Side-chain requirements of a minibinder against a MobA-like NTP transferase domain

A surface that mixes charged, polar and hydrophobic side chains poses a double problem for a binder, which must cover the nonpolar groups while offering partners to the polar groups it strips of water. The site considered here, on a MobA-like NTP transferase domain-containing protein from Gammaproteobacteria, is such a surface. All structures and outcomes below are computed predictions, and none comes from an experiment.

Target sequence: MRIGALLLAAGFSSRFGGVKLLAALDSGTRVFDQTFARLQAAVPETVVLTRPELSSELDATARRVEVFSEAERGMGATLAFGMQFTGGWDACMICLSDMPFIASDTYRTLAEQATSDSILLPECDGETGNPVVFGSAFFSELGKLSGDAGGKVLIRQHPDKVIKLKLQDRAILMDIDTPQDLAQLQASQT

Starting minibinder, 64 residues: MFTAEELYEFYKENGEEALARMMRESGYSLKELREMARALYAYAFKEKGENIDSFRFVELLEQQ

Here is the predicted structure of the unmutated complex.
């Protein structure tokens, strides 16, 4: 099983002011960099998908960054663009770059449980979260996404292929949308 | 610079290792090679429905 990740970093953070990924945690580490470091420790073949305006801020040695010039078309379009980089993978983990508190072990467990013919959906306290792992059987459908629709369309279309993995890491439910969210989430992590 | 279509046809006729070797020996900079490889990935995906193994291909391009 060869598992890769697409880290979605092309969003427009209008409610955060457009700099969410570059915002510093209390440690001084940027939101994006902590998310990436924890993900890549578990999934070495990680591709960052970003927009032109952010590419220089997210570029780094040994980091695979791919630029989507039409990111304003929505998350579905960015994900579809990223599918060109999934060659050779048996499954693709779809990761959000604004989730810096997910543990590397959570990413690792999801990668270990992935299969080529299922959709693996993490669950904590009865709620489903991120990241979602799509088996290679779904790559063609992911490549046809458009607009703001993410992978939830495929989850809805294939309920018999969805496997829920119960986890204790509540961070799978915790994305950052506003500066208030960031402050609250950091306070809860001490 | 080679067009994405020229690279794709070479790749289909000769395989990824031969393409990477031809590109390494072309005299283009690594930045230019990566740009051409990105155009190849996009062409193969959009025009042919093919997902090239880009992690493997980058390894081949960067061989010394």
């Amino acid at each position: 099983m060869r598992i890769g990740a697409l880290l979605l970093a092309a969003g427009f953070s209008s409610r955060f002011g457009g700099v969410k990924l570059l915002a510093a945690l209390d440690s001084g580490t940027r939101v994006f960099d902590q998310t990436f470091a924890r993900l890549q420790a578990a999934v070495p073949e990680t591709v960052v998908l970003t927009r032109p305006e952010l590419s220089s801020e997210l570029d780094a040695t040994a980091r695979r960054v791919e630029v989507f010039s039409e990111a304003e078309r929505g998350m579905g379009a960015t994900l579809a663009f990223g599918m060109q980089f999934t060659g050779g993978w048996d499954a693709c983990m779809i990761c959000l770059s604004d989730m810096p508190f997910i543990a590397s072990d959570t990413y690792r467990t999801l990668a270990e449980q992935a299969t080529s013919d299922s959709i693996l959906l993490p669950e904590c306290d009865g709620e489903t979260g991120n990241p979602v792992v799509f088996g290679s059987a779904f790559f063609s459908e992911l490549g046809k996404l458009s607009g703001d629709a993410g992978g939830k369309v495929l989850i809805r279309q294939h309920p018999d292929k969805v496997i829920k993995l119960k986890l204790q890491d509540r961070a799978i439910l915790m994305d950052i949308d506003t500066p208030q969210d960031l402050a609250q989430l950091q306070a809860s992590q001490t | 610079m080679f067009t994405a279509e020229e690279l794709y046809e070479f790749y289909k006729e000769n395989g990824e290792e031969a393409l990477a070797r031809m590109m390494r020996e072309s005299g283009y900079s690594l930045k230019e090679l990566r740009e051409m490889a990105r155009a190849l990935y996009a062409y193969a995906f959009k025009e042919k429905g093919e997902n090239i193994d880009s992690f493997r291909f980058v390894e081949l391009l960067e061989q010394q």

In the starting model, helix 3 of the binder places R38 in a salt bridge with target E66, Y41 against target F85, and F45 against target M83 and Q84, while the backbone of A42 hydrogen-bonds to target Q84. In the following loop, N51 hydrogen-bonds to target T86 and the backbone of target M83, and D53 pairs with target R2 and rests on target G87. From helix 4, S54 hydrogen-bonds to target R64, and F55 lies among target E45, V47, R64 and W89. Each design is made from the current lead, initially this starting sequence, and is compared with it.

1. The first design replaces Y with S at position 41, in helix 3, and ranks far worse. The tyrosine lies against target F85, whereas the serine variant cannot be placed on the target with confidence. Serine is probably too small and polar to cover the phenyl ring, and the replacement is not kept.

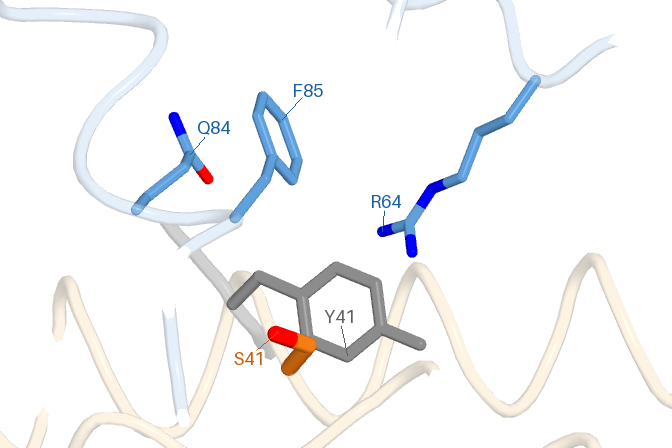
Y to S at binder position 41, with the old side chain in gray, the new one in orange, and target R64, Q84 and F85 in blue. Only one of the repeated predictions is pictured each time, with dashes for its possible hydrogen bonds; a bond that most other predictions lack is treated as absent in the text.

2. With R to Q at position 38 and A to V at position 42, both in helix 3, the modelled interface deteriorates sharply. Glutamine still touches target E66, but a hydrogen bond takes the place of the salt bridge. Valine rests on target Q84 without the backbone hydrogen bond that alanine makes, and binder N51 gains contact with target G87. Either loss could be responsible.

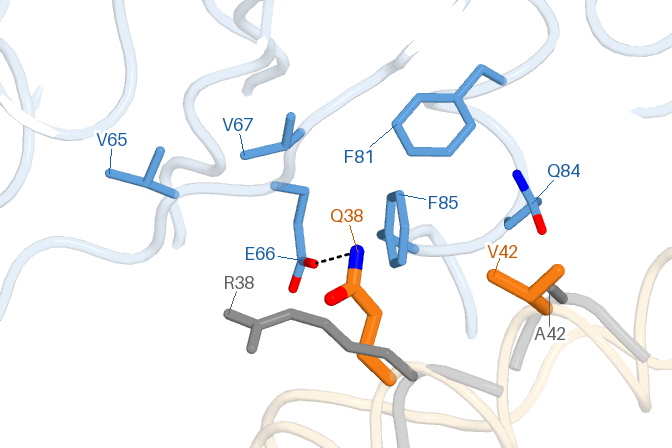
R to Q at position 38 and A to V at position 42, near target E66, Q84 and F85.

3. On its own, R to A at position 38 ranks worse. Alanine has neither the reach nor the charge to engage target E66, and it makes no lasting contact with the target. This single replacement suggests that the arginine contributes through its ion pair, its packing or both.

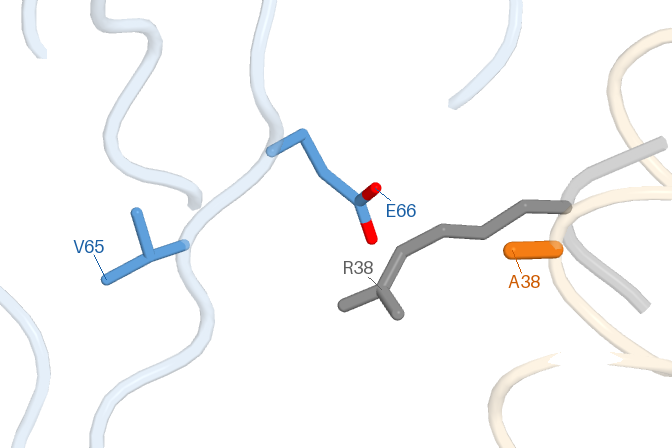
R to A at position 38, beside target V65 and E66.

4. The replacement of F to L at position 45, in helix 3, gives a design that ranks far worse. Leucine keeps the contact with target Q84 but loses target M83, and new contacts between binder N51 and target G87 do not compensate. Aromatic rings pack well against methionine, and the shorter leucine appears unable to reach it.

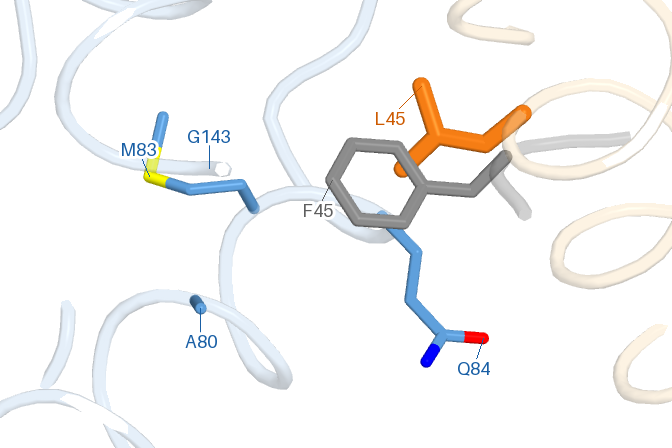
F to L at position 45, with target A80, M83, Q84 and G143.

5. Reversing a loop charge, D to R at position 53, makes the modelled interface deteriorate greatly. The arginine lies along target G87 and G88, but the salt bridge to target R2 is gone. A positive group near that target arginine plausibly adds repulsion to the lost attraction.

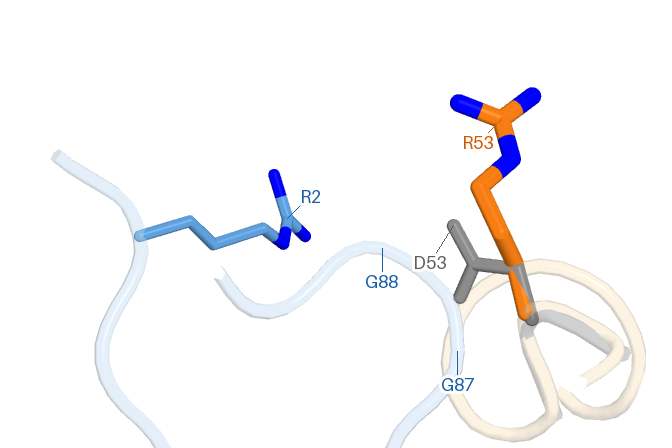
D to R at position 53, with target R2, G87 and G88.

6. A design carrying F to T at position 45 ranks far worse. Like leucine, threonine touches target Q84 and misses M83, which again points to the value of the ring's reach. Binder R38 also stops packing against target E66, and binder N51 loses its hydrogen bond to target T86. New contacts from N51 to target Q84 and from binder D53 to target G88 do not make up the difference.

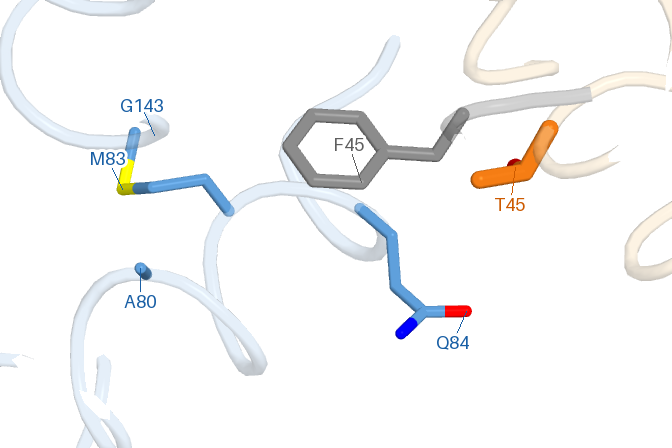
F to T at position 45, near target M83 and Q84.

7. Combining R to L at position 38 with F to I at position 45 ranks far worse. No reliable binding arrangement emerges, so the new side chains cannot be assigned contacts. The design removes both the charge that pairs with target E66 and the ring that covers target M83, and their shares in the result cannot be separated.

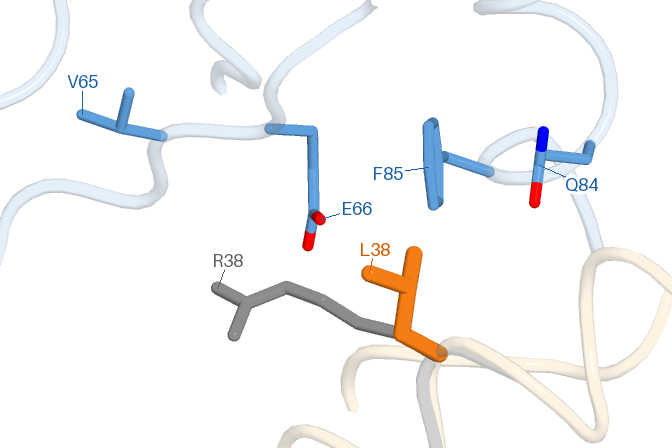
R to L at position 38, with the variant superimposed on the earlier design's pose near target V65 and E66.

8. When Y to L at position 41 accompanies F to Y at position 55, in helix 4, the modelled interface deteriorates markedly. Leucine still meets target F85. The new tyrosine keeps target E45 and hydrogen-bonds to the backbone of target P44, but gives up target V47, R64 and W89. Elsewhere, binder S54 and V58 come against target F85 and R64 respectively, while binder R38 loses its packing with target E66. The added hydroxyl may draw the ring out of a largely nonpolar niche, although neither replacement is tested alone.

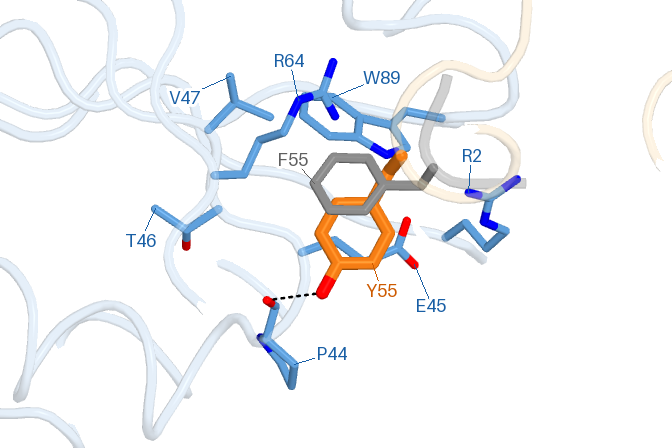
F to Y at position 55, among target P44, E45, V47, R64 and W89.

9. The pairing of R to K at position 38 with A to I at position 42 ranks far worse. Lysine preserves the salt bridge to target E66 without arginine's packing. Isoleucine only grazes target Q84 and the backbone hydrogen bond is lost, while binder D53 gains contact with target G88. As with valine, a branched side chain at position 42 may hinder the helix's close approach, but lysine could also bear the cost.

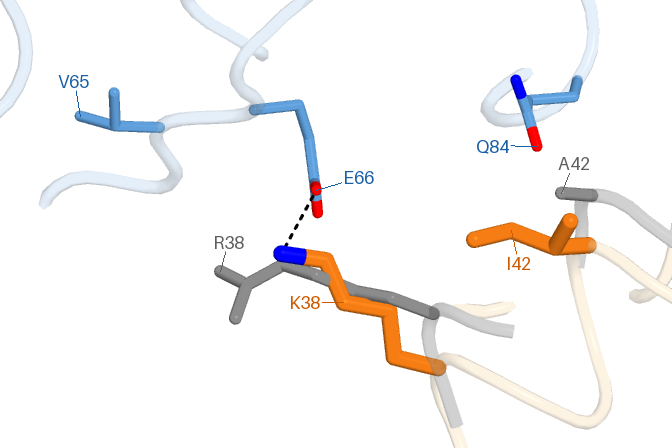
R to K at position 38 and A to I at position 42, with target V65, E66 and Q84.

10. After A to L at position 42 and F to T at position 45, the modelled interface deteriorates severely. The binder has no dependable placement, whereas the original residues engage target Q84 and M83. Threonine alone is already very damaging in design 6, so little can be concluded about leucine. The starting sequence remains the current lead.

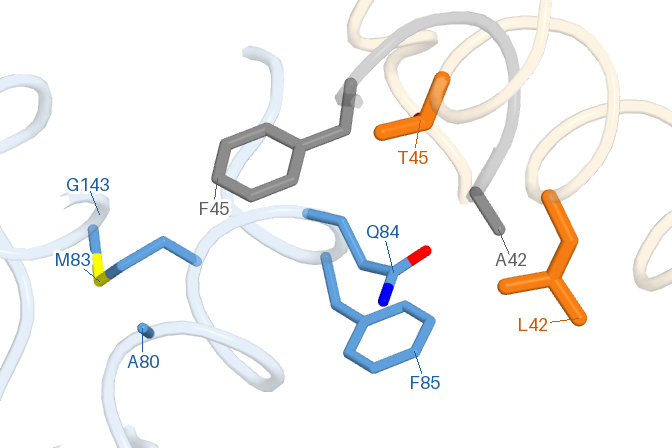
A to L at position 42 and F to T at position 45, near target M83, Q84 and F85.

11. The replacement of Y to R at position 28, in a binder loop, ranks better. Neither residue makes a persistent contact with the target, so the contacts do not explain the gain. This design becomes the current lead, and R28 is carried forward.

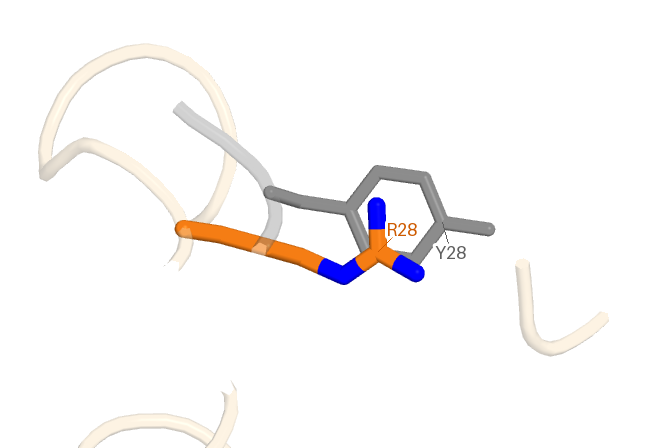
Y to R at position 28, with no target residue near enough to be drawn.

12. With N to R at position 51 and Q to A at position 63, both in loops, the modelled interface improves. Asparagine's hydrogen bonds to target T86 and the M83 backbone give way to arginine packing against target M83 and F139. Arginine's long aliphatic stem and flat guanidinium group may suit these nonpolar neighbours. Position 63 has no stable target contact before or after, which makes position 51 the likelier cause without isolating it. Both replacements join R28 in the current lead.

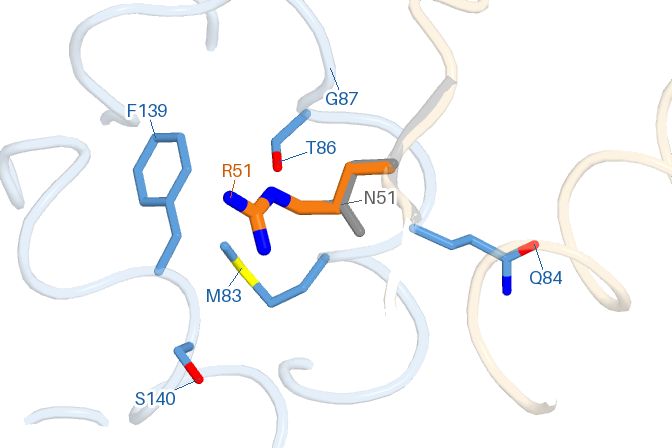
N to R at position 51, with target M83, T86 and F139.

13. Introducing F to I at position 45 and S to Q at position 54, in helix 4, yields a design that ranks far worse. The binder sits differently on the target: isoleucine meets target D26 instead of M83 and Q84, and glutamine touches target A24 and hydrogen-bonds to its backbone, where serine bonds to target R64. The relocation suggests that the altered pair no longer supports the original arrangement, and neither replacement is retained.

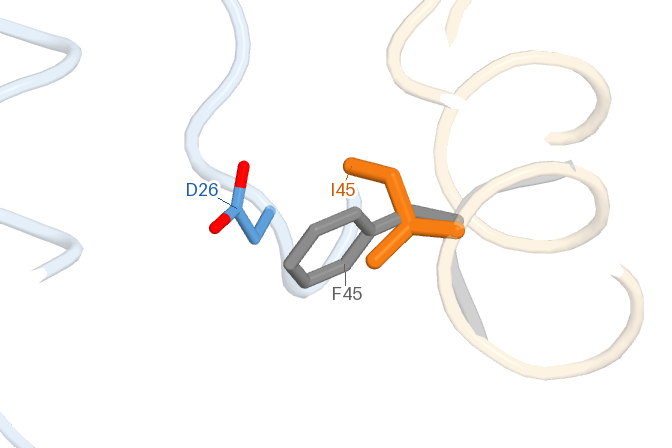
F to I at position 45 near target D26, with the old binder superimposed on the new pose.

14. The design with R to W at position 38 and F to M at position 45 ranks far worse. In the current lead, R38 engages target E66 and also hydrogen-bonds to the backbone of target V65, while F45 covers target M83 and Q84. The variant's position on the target is uncertain. Both new side chains are sizeable, which suggests that bulk alone cannot stand in for this combination of charge and shape.

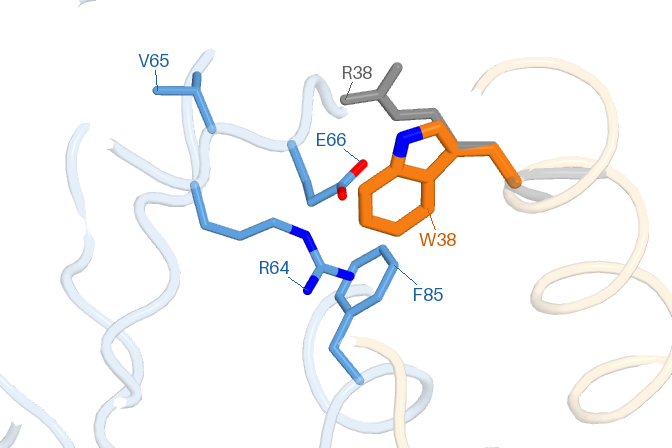
R to W at position 38, with the variant overlaid on the earlier design's pose beside target V65 and E66.

15. With I to E at position 52, in the loop before helix 4, the modelled interface deteriorates substantially. Isoleucine only brushes target Q84 and G87. Glutamate forms a salt bridge with target R64, makes backbone-to-backbone hydrogen bonds with target Q84 and G87, and touches target F85. The binder shifts, however, and loses the contacts of Y41 with target F85, A42 with target Q84, and R51 with target M83. The local gains appear to be outweighed by this wider disruption.

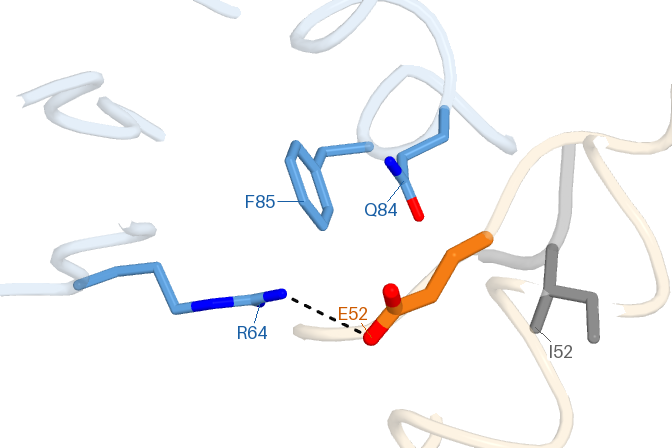
I to E at position 52, with target R64, Q84 and F85.

The best design overall is design 12, which carries Y to R at position 28, N to R at position 51 and Q to A at position 63. It ranks far better than the start, and its interface is predicted with confidence.

Final sequence: MFTAEELYEFYKENGEEALARMMRESGRSLKELREMARALYAYAFKEKGERIDSFRFVELLEAQ

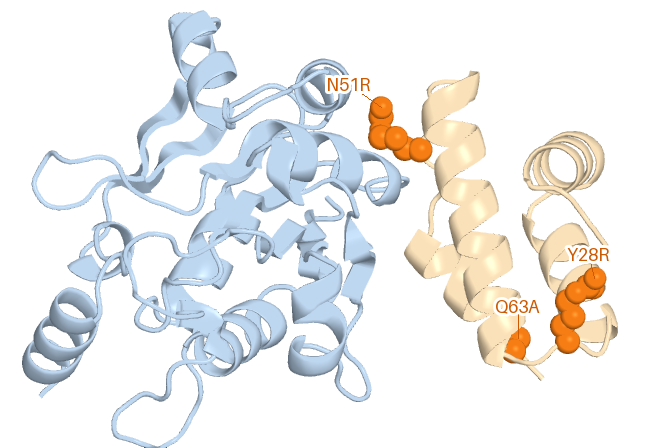
The whole final complex, with the target in pale blue, the binder in pale orange, and side chains that differ from the start as orange spheres.

The predictions favor a binder that combines aromatic packing with matched charges. The aromatic positions are Y41 against target F85, F45 across target M83 and Q84, and F55 among target E45, V47, R64 and W89, with the firmest evidence at position 45. The charged positions are R38, opposite target E66, and D53, opposite target R2. On evidence from combined replacements only, the predictions also favor a small residue at position 42, serine at 54 to bond with target R64, and arginine at 51 to reach target M83 and F139. Arginine at 28 is favored without an evident contact, and alanine at 63 has no separately demonstrated role. The changes to avoid are shrinking Y41 to serine, removing the ring at 45, removing or reversing the paired charges, and placing glutamate at 52. Branched side chains at 42 and a hydroxyl on the ring at 55 are also suspect.